# Editing a minibinder against AP-4-A phosphorylase

The target is an AP-4-A phosphorylase from Alphaproteobacteria, possibly a single domain of the full protein. Its binding site runs from a short stretch of helix through a loop and along a beta strand, with an arginine from another loop alongside.

Target sequence: MTCIFCAISSGEAPAYILCRNQYALAFLSLEGHPLIVPRCHLSGLNDLDDQTAAALFQMATKVSRALRATIGCEGINLILSDGVAAGQDVFHVHLNVKPRWNGDDVILRWDTSTAPEITRAELASALKKQLSTL

The binder has 76 residues and meets this site with its first helix and second strand.

Starting binder: EIYLNYFEANRFMAELFDFLLDNLDFEHIDETEVELNVWVLTGIFTLDGRRYSIRYVLTVDPDGKATPELTIERLN

Predicted complex (target, then binder):
């Protein structure tokens, strides 16, 4: 067993556990914000069944309410990085619940330029076709 | 008497949770630390066609003394 999140779930590695149920576990990251992970070792989004995916998000809403009540944050980012290109560095799904305040030092950037309308129409058509095969 | 530090209590609760989930047929089971050093596990399980609630509370005092409380109630 070499996965740190599996070890935290089993109690073999120390962590500040916030809550758990049969699908998911919440604990504090070393940076101090909550992380939510499935209890089973699932590497990415494509490995989540519907029930586990729903449980992760439901726990995120509960943890968000607790964060707002406890530390008074003004917003929440839910951040899940799937794959190396997105910055995933532990290959066990983990959902960050990041508290936010106006004027904090958190920077999220991507290209916000408007894509051409024809490109958006073509992409939408292709995506709908793929979704219909699921 | 049983004495547990914080992380030993977390491990105990994780092991209890897994034990219960592996051995009973739960509709749901969850656990949270409701206050510092107070863990609450609750769930509903079925045994022989009957539904039961379970509540397990572990409290660890400042000296590390662990006090469990267990309640099981038949629901139908």

On the target, S9 and S10 are helical, G11 through I17 form the loop, and L18 through N21 form the strand, with Q22 just beyond it and R39 nearby. All structures and binding effects here are computational predictions, not experimental measurements. Each candidate is built on the best design so far, called the baseline, and compared with it.

## 1. D18Q

Binder D18, in the first helix, forms a salt bridge with target R39. Replacing it with glutamine leaves predicted binding about the same. Q18 hydrogen bonds to the same arginine, which suggests that a neutral polar partner can stand in for the charged one. The baseline keeps D18.

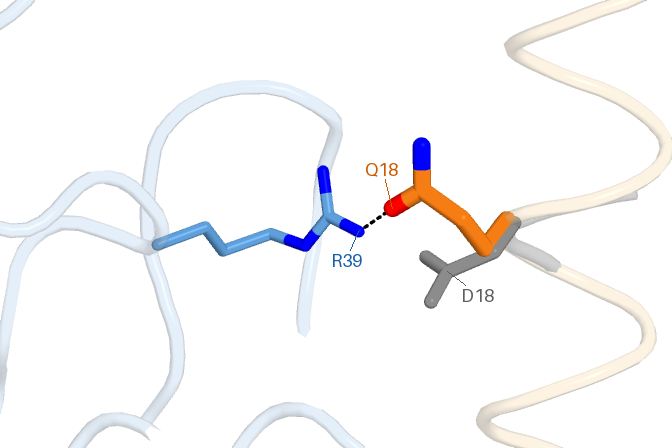
D18Q beside target R39, with the old side chain in gray, the new one in orange and the target in blue. Dashes in these pictures mark polar contacts in a single prediction; the text follows the consensus of the predictions, so the two can differ.

## 2. E33R

Binder E33 sits in the loop after the second strand and only grazes target I17 and L18. Reversing its charge is predicted to be harmless, though no real help.

R33 makes a backbone hydrogen bond with target L18, and binder R11 gains a salt bridge to target E12. Meanwhile, binder F7 loses its packing on target Y16, as does binder T32 on target C19. The gains and losses may cancel, and the edit is not kept.

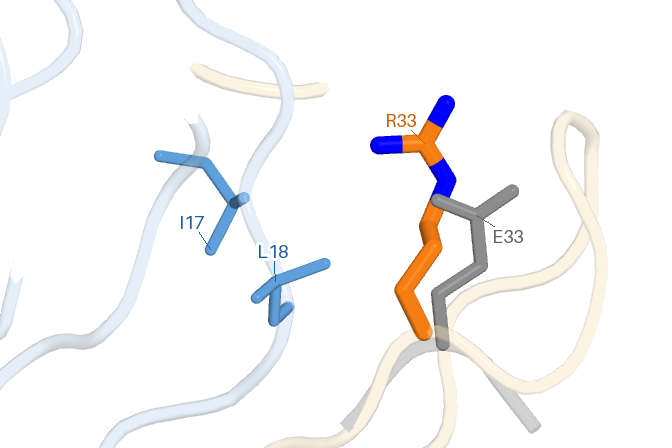
E33R with target I17 and L18.

## 3. D30R

On the second strand, binder D30 rests against target N21. With arginine in its place, predicted binding is stronger, and this candidate becomes the baseline.

R30 rests against the same asparagine, so the contacts offer no clear explanation. A longer side chain may cover the target's strand better, or shedding the negative charge may help.

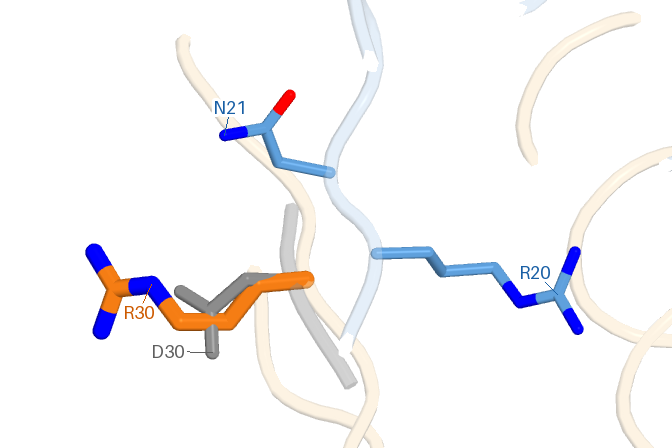
D30R with target R20 and N21.

## 4. N10Q and V34P

Binder N10, in the first helix, hydrogen bonds to the backbone of target A15, while binder V34 lies in a loop with no lasting target contact. Together, the edits are predicted to improve binding, and both join the baseline.

Q10 keeps the bond to A15 and packs on target I17, while P34 stays clear of the target. Binder F7 loses contact with target A15, and binder T32 with target L18 and C19. Glutamine's extra reach could help, as could a loop stiffened by proline, but this candidate cannot separate the two.

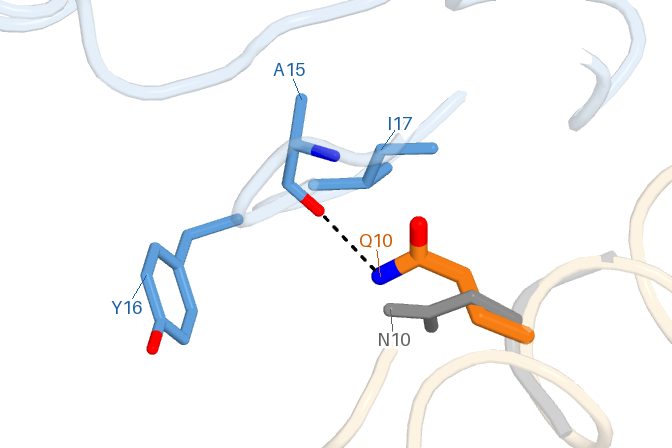
N10Q with target A15, Y16 and I17.

## 5. L36P

Binder L36 is another loop residue without a steady partner on the target. Proline here makes little difference to predicted binding. It makes no lasting contact either, although binder Q10 picks up a hydrogen bond to the backbone of target I17. The position seems to lie outside the interface, and the baseline keeps its leucine.

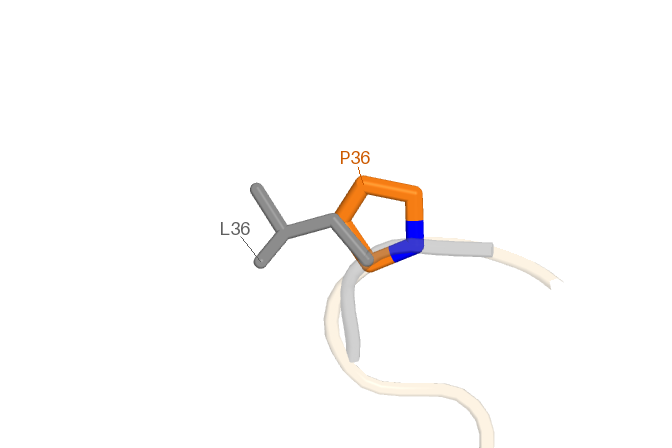
L36P, with no target residue close enough to be drawn.

## 6. R11Y

From the first helix, binder R11 lies against G11 and E12 in the target's loop. Tyrosine is predicted to impair binding severely, so R11 stays.

Y11 still touches G11 but no longer E12, and the reappearance of the bond from binder Q10 to target I17 does not compensate. A long, flexible, positive side chain probably suits the neighborhood of an acidic residue better than a rigid ring does.

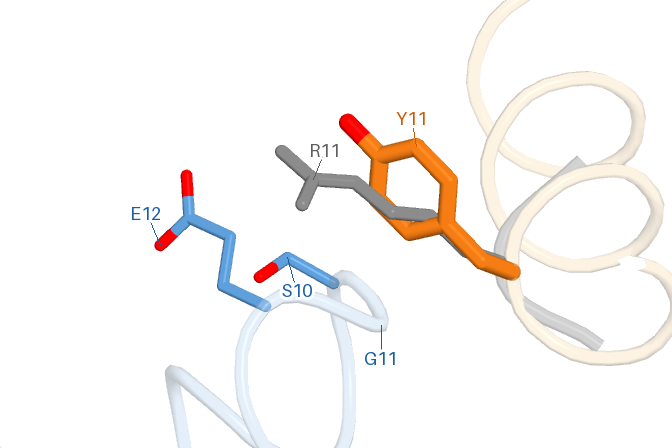
R11Y with target S10, G11 and E12.

## 7. A14D

Binder A14 is a small helix residue in light contact with target S9, S10, G11 and R20. With aspartate there, predicted binding is much weaker, and the edit is dropped.

D14 packs on target R20 and even forms a salt bridge with it, but binder R11 loses contact with target E12. A charged group in this close space may cost more in crowding and lost water than the bridge repays. It may also compete with binder E31, which already pairs with R20.

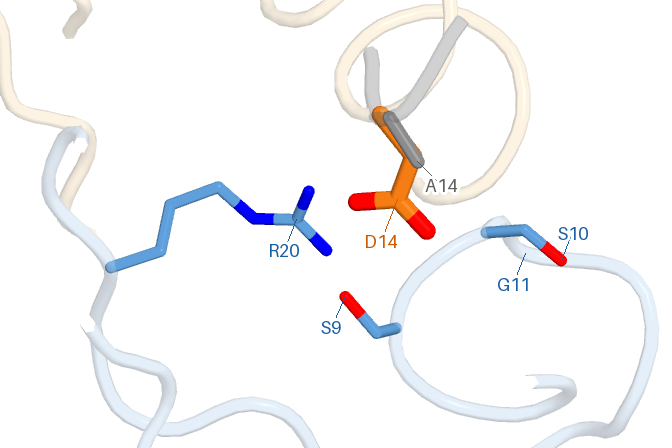
A14D with target S9, S10, G11 and R20.

## 8. R11N

This candidate puts a short, neutral amide in place of binder R11, which packs on target G11 and E12. The edit is predicted to weaken binding, though less than tyrosine does, and is not kept.

The pattern repeats: N11 holds on to G11 and loses E12, while binder Q10 bonds to target I17. Polarity alone appears insufficient, and arginine's reach, its charge or both probably matter.

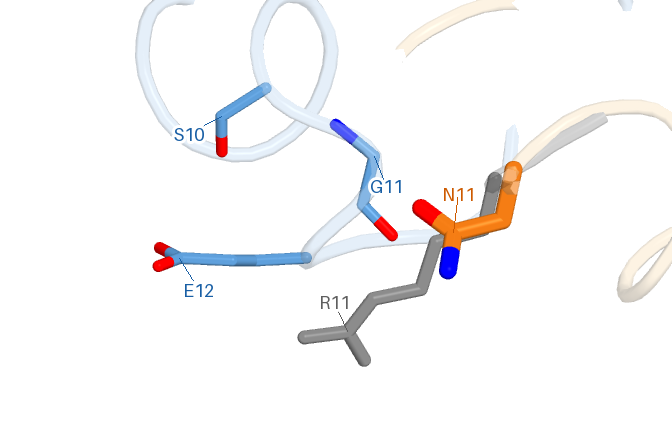
R11N with target S10, G11 and E12.

## 9. I29F

Binder I29, on the second strand, packs on target Q22 and hydrogen bonds to it through its own backbone. Phenylalanine is predicted to be harmful, and the baseline is unchanged.

F29 preserves all of these interactions, so the contacts do not explain the result. Isoleucine favors strands, and its compact, nonpolar shape may fit here better than a broad ring.

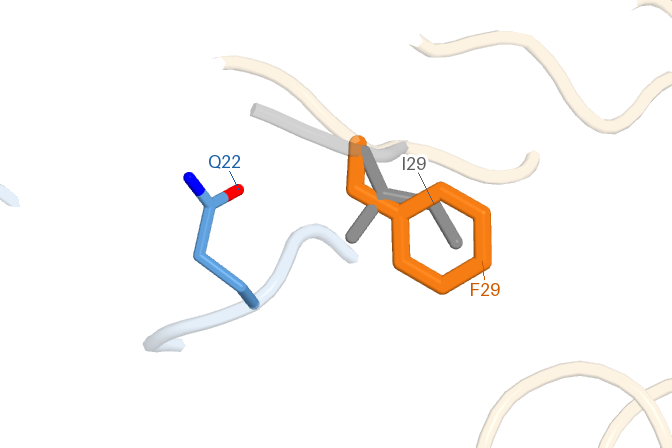
I29F with target Q22.

## 10. R30F

Binder R30 currently packs on target N21. Exchanging it for phenylalanine is predicted to strengthen binding, and F30 enters the baseline.

The ring settles on target C19 instead. Binder T32 regains its packing on C19 and its hydrogen bond to the backbone of target L18, and binder Q10 bonds to target I17. Binder I29 gives up its backbone-to-backbone bond with target Q22. Cysteine is fairly nonpolar, so covering it with an aromatic face is a plausible source of the gain.

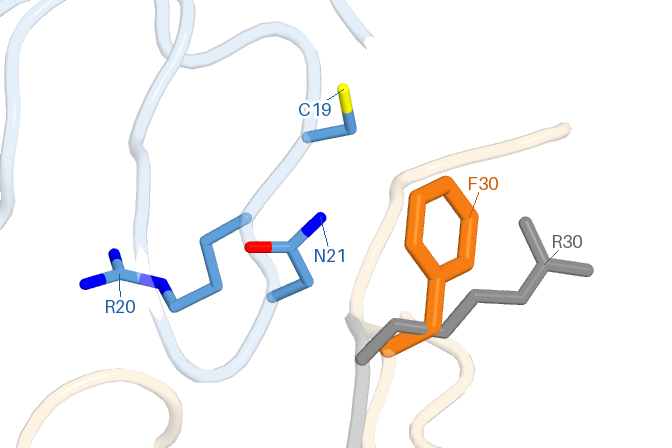
R30F with target C19, R20 and N21.

## 11. F30M

Methionine, also nonpolar but slimmer and more flexible, replaces the binder ring that packs on target C19. Predicted binding is weaker, so F30 remains.

M30 only brushes target C19, R20 and N21. Binder I29 recovers its backbone pairing with target Q22, but binder Y6 and F7 come away from target Y16, and binder Q10 loses its bond to target I17. The ring's broad, rigid shape seems to matter beyond its hydrophobicity.

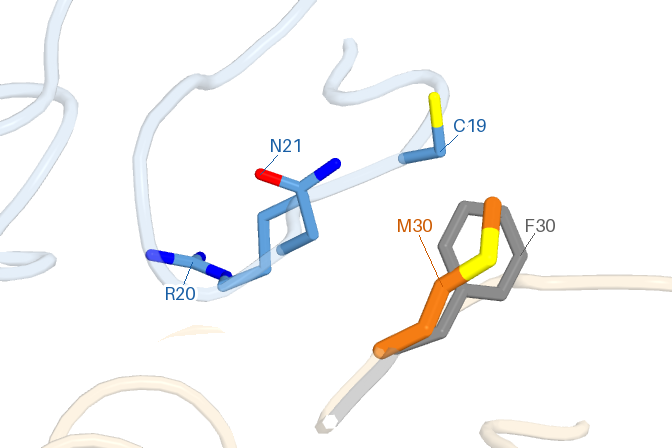
F30M with target C19, R20 and N21.

## 12. E15P

Binder E15 lies within the first helix and makes only glancing contact with target S10. Proline here is predicted to be very harmful and is rejected.

P15 touches S10 just as lightly, and the changes come elsewhere. Binder A14 now packs on S10, while binder Q10 loses its bond to target I17, binder R11 leaves target E12, and binder T32 leaves target C19. Proline cannot donate a helical backbone hydrogen bond, so it likely distorts the helix that positions much of the interface.

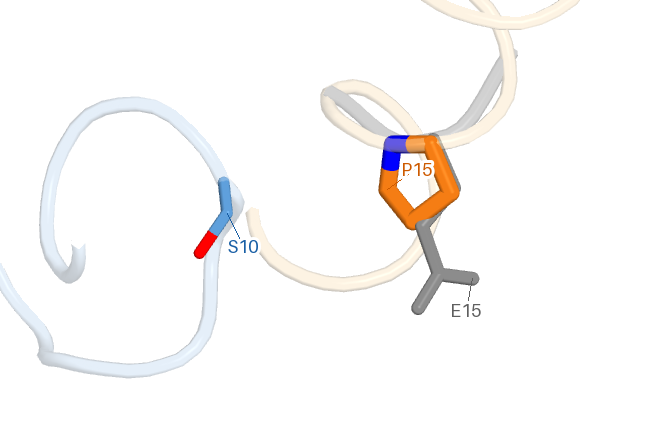
E15P with target S10.

## 13. E33L

In this baseline, binder loop residue E33 just skims target L18. Leucine is predicted to weaken binding sharply, and the glutamate stays.

L33 skims L18 too, and binder F7 gains packing on target A15, which does nothing to explain the loss. Since arginine is tolerated in the starting design, this position may prefer a water-friendly side chain of either charge.

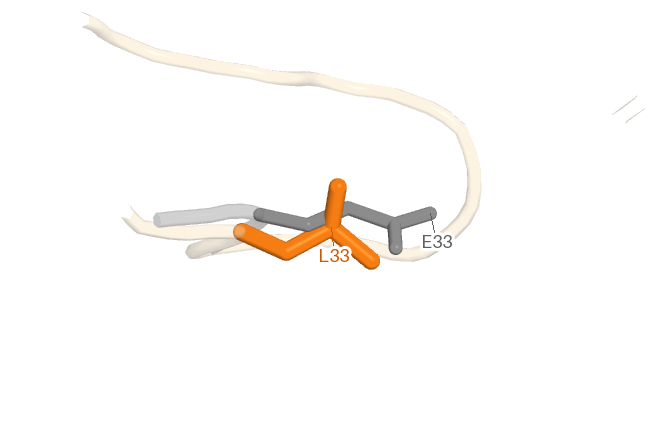
E33L, with no target residue close enough to be drawn.

## 14. F7V

Early in the first helix, binder F7 packs on target P14 and Y16. Shrinking it to valine is predicted to impair binding, so the baseline keeps F7.

V7 reaches P14 but not Y16. Binder Y6 also loses Y16, and binder Q10 loses its bond to target I17. Proline and tyrosine rings are good partners for an aromatic side chain, and valine is probably too small to span them.

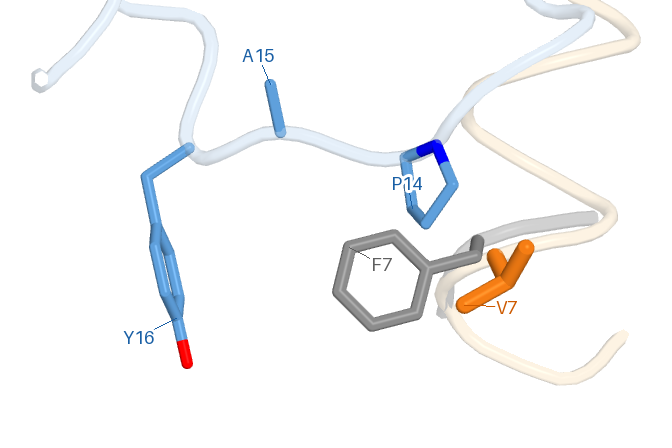
F7V with target P14, A15 and Y16.

## 15. A14D and E31H

Binder A14 lightly touches target S9, S10, G11 and R20. Binder E31, on the second strand, engages R20 through backbone pairing, packing and a salt bridge. With both edited, predicted binding is far weaker, and neither edit is kept.

The model finds no reliable placement for this binder, so its contacts cannot be read. Histidine removes the charge that pairs with R20, and aspartate at position 14 apparently cannot take over. However, A14D alone is predicted to be very harmful on an earlier baseline, so the share due to E31H is unknown.

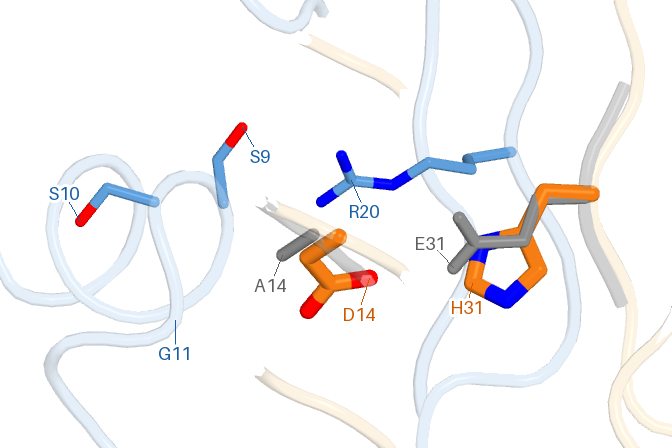
A14D and E31H with target S9, S10, G11 and R20.

## 16. F7Q and R11S

These two binder helix residues cover the target's loop, F7 on P14 and Y16, and R11 on G11 and E12. The pair of edits is predicted to weaken binding and is set aside.

Q7 retains only P14, S11 hydrogen bonds to the backbone of G11, and binder Y6 slips off Y16. Neither edit can be blamed alone, but the lost contacts with Y16 and E12 echo the single edits at these positions.

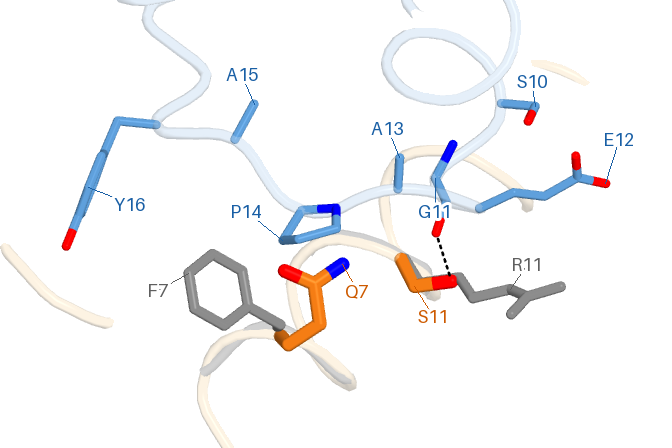
F7Q and R11S with the target stretch from S10 to Y16.

## 17. E27K

Binder E27, on the second strand, hydrogen bonds through its backbone to target Q22. Switching it to lysine is predicted to impair binding greatly, and E27 stays.

No trustworthy bound arrangement emerges. Lysine could make the same backbone bond, so that contact does not explain the result. The positive charge may sit poorly near a site containing target R20 and R39, or it may disturb the binder's own fold.

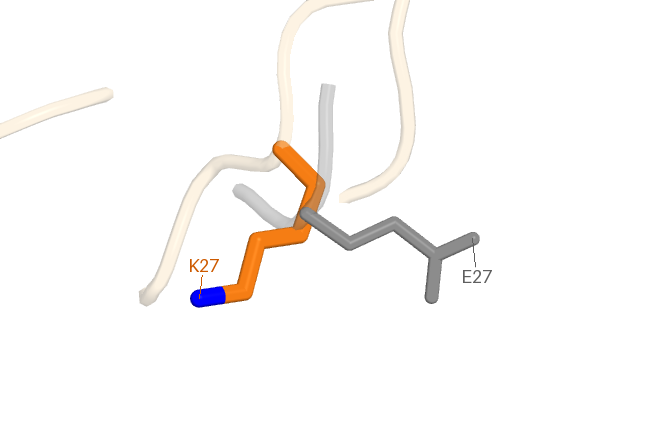
E27K, with no target residue close enough to be drawn.

## 18. I29T

Threonine keeps the branched shape of binder I29, which packs on target Q22, but is smaller and polar. Predicted binding is much weaker, and the edit is discarded.

The binder's position on the target becomes too uncertain to assign contacts. With phenylalanine also losing ground here, the position seems to need both nonpolar character and about the size of isoleucine.

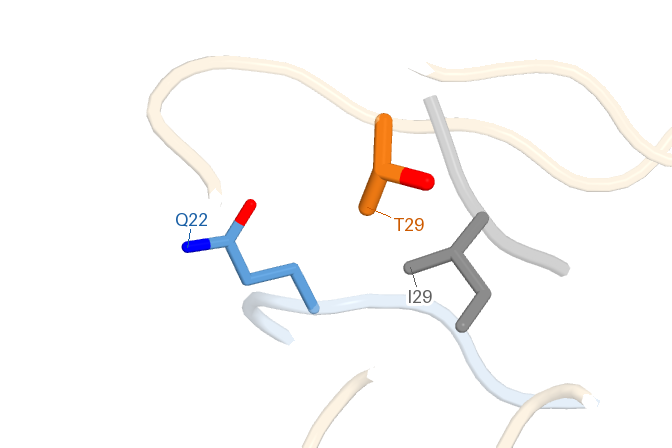
I29T with target Q22.

## 19. T32Y

Binder T32, on the second strand, hydrogen bonds to the backbone of target L18 and packs on target C19. Tyrosine is predicted to be very harmful, so the threonine remains.

Again the model cannot place the binder with confidence. Threonine holds its hydroxyl close to the main chain, whereas tyrosine holds it beyond a bulky ring, which probably cannot fit where the two strands meet.

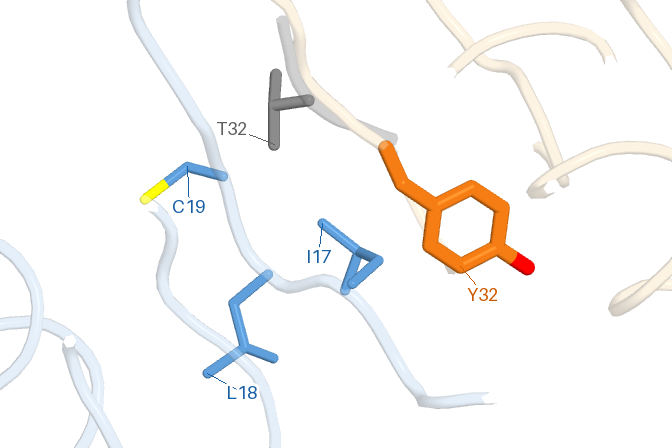
T32Y with target I17, L18 and C19.

## What this target wants from a binder

The best design is candidate 10, which differs from the start by N10Q, D30F and V34P. Its predicted binding is much stronger than the starting design's, and its interface is modelled with confidence.

Final binder: EIYLNYFEAQRFMAELFDFLLDNLDFEHIFETEPELNVWVLTGIFTLDGRRYSIRYVLTVDPDGKATPELTIERLN

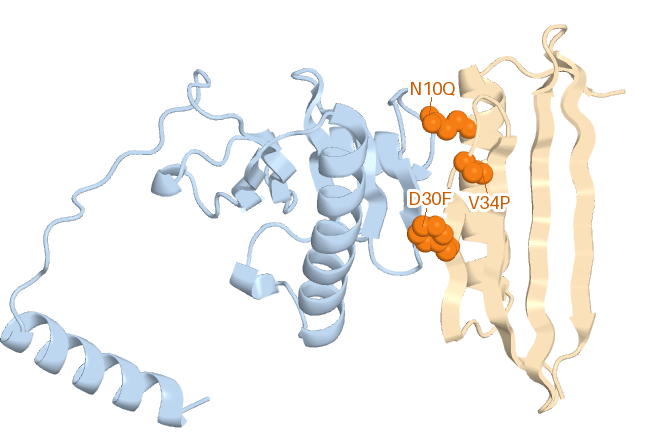
The final complex, with the target in pale blue, the binder in pale orange and the side chains that differ from the start as orange spheres.

Along the target's loop, the predictions favor aromatic binder residues, with Y6 on target Y16 and F7 spanning target P14 and Y16. They also favor a long, positive side chain at binder position 11, against target G11 and E12. Binder Q10 bonds to the backbone of target A15 and I17, though its benefit is never separated from that of P34. Further along the helix, binder F17 covers target R20 through Q22 and R39, and binder L21 packs on Q22, but neither is tested by an edit. Binder position 18 can meet target R39 with either aspartate or glutamine.

Along the target's strand, the predictions favor a phenylalanine at binder position 30 over target C19, and a small hydroxyl-bearing residue at 32 for the backbone of target L18. Beside target Q22, they favor keeping binder I29 and E27. Binder E31 pairs with target R20 through both backbone and charge, although it is never edited alone.

The predictions argue against proline within the binder's first helix, aspartate in place of the small A14, lysine at 27, a ring or a smaller polar residue at 29, a bulky ring at 32, and leucine at 33. An added hydrogen bond or salt bridge is not enough on its own to improve predicted binding: the side chain also has to fit its space and leave the neighboring contacts in place.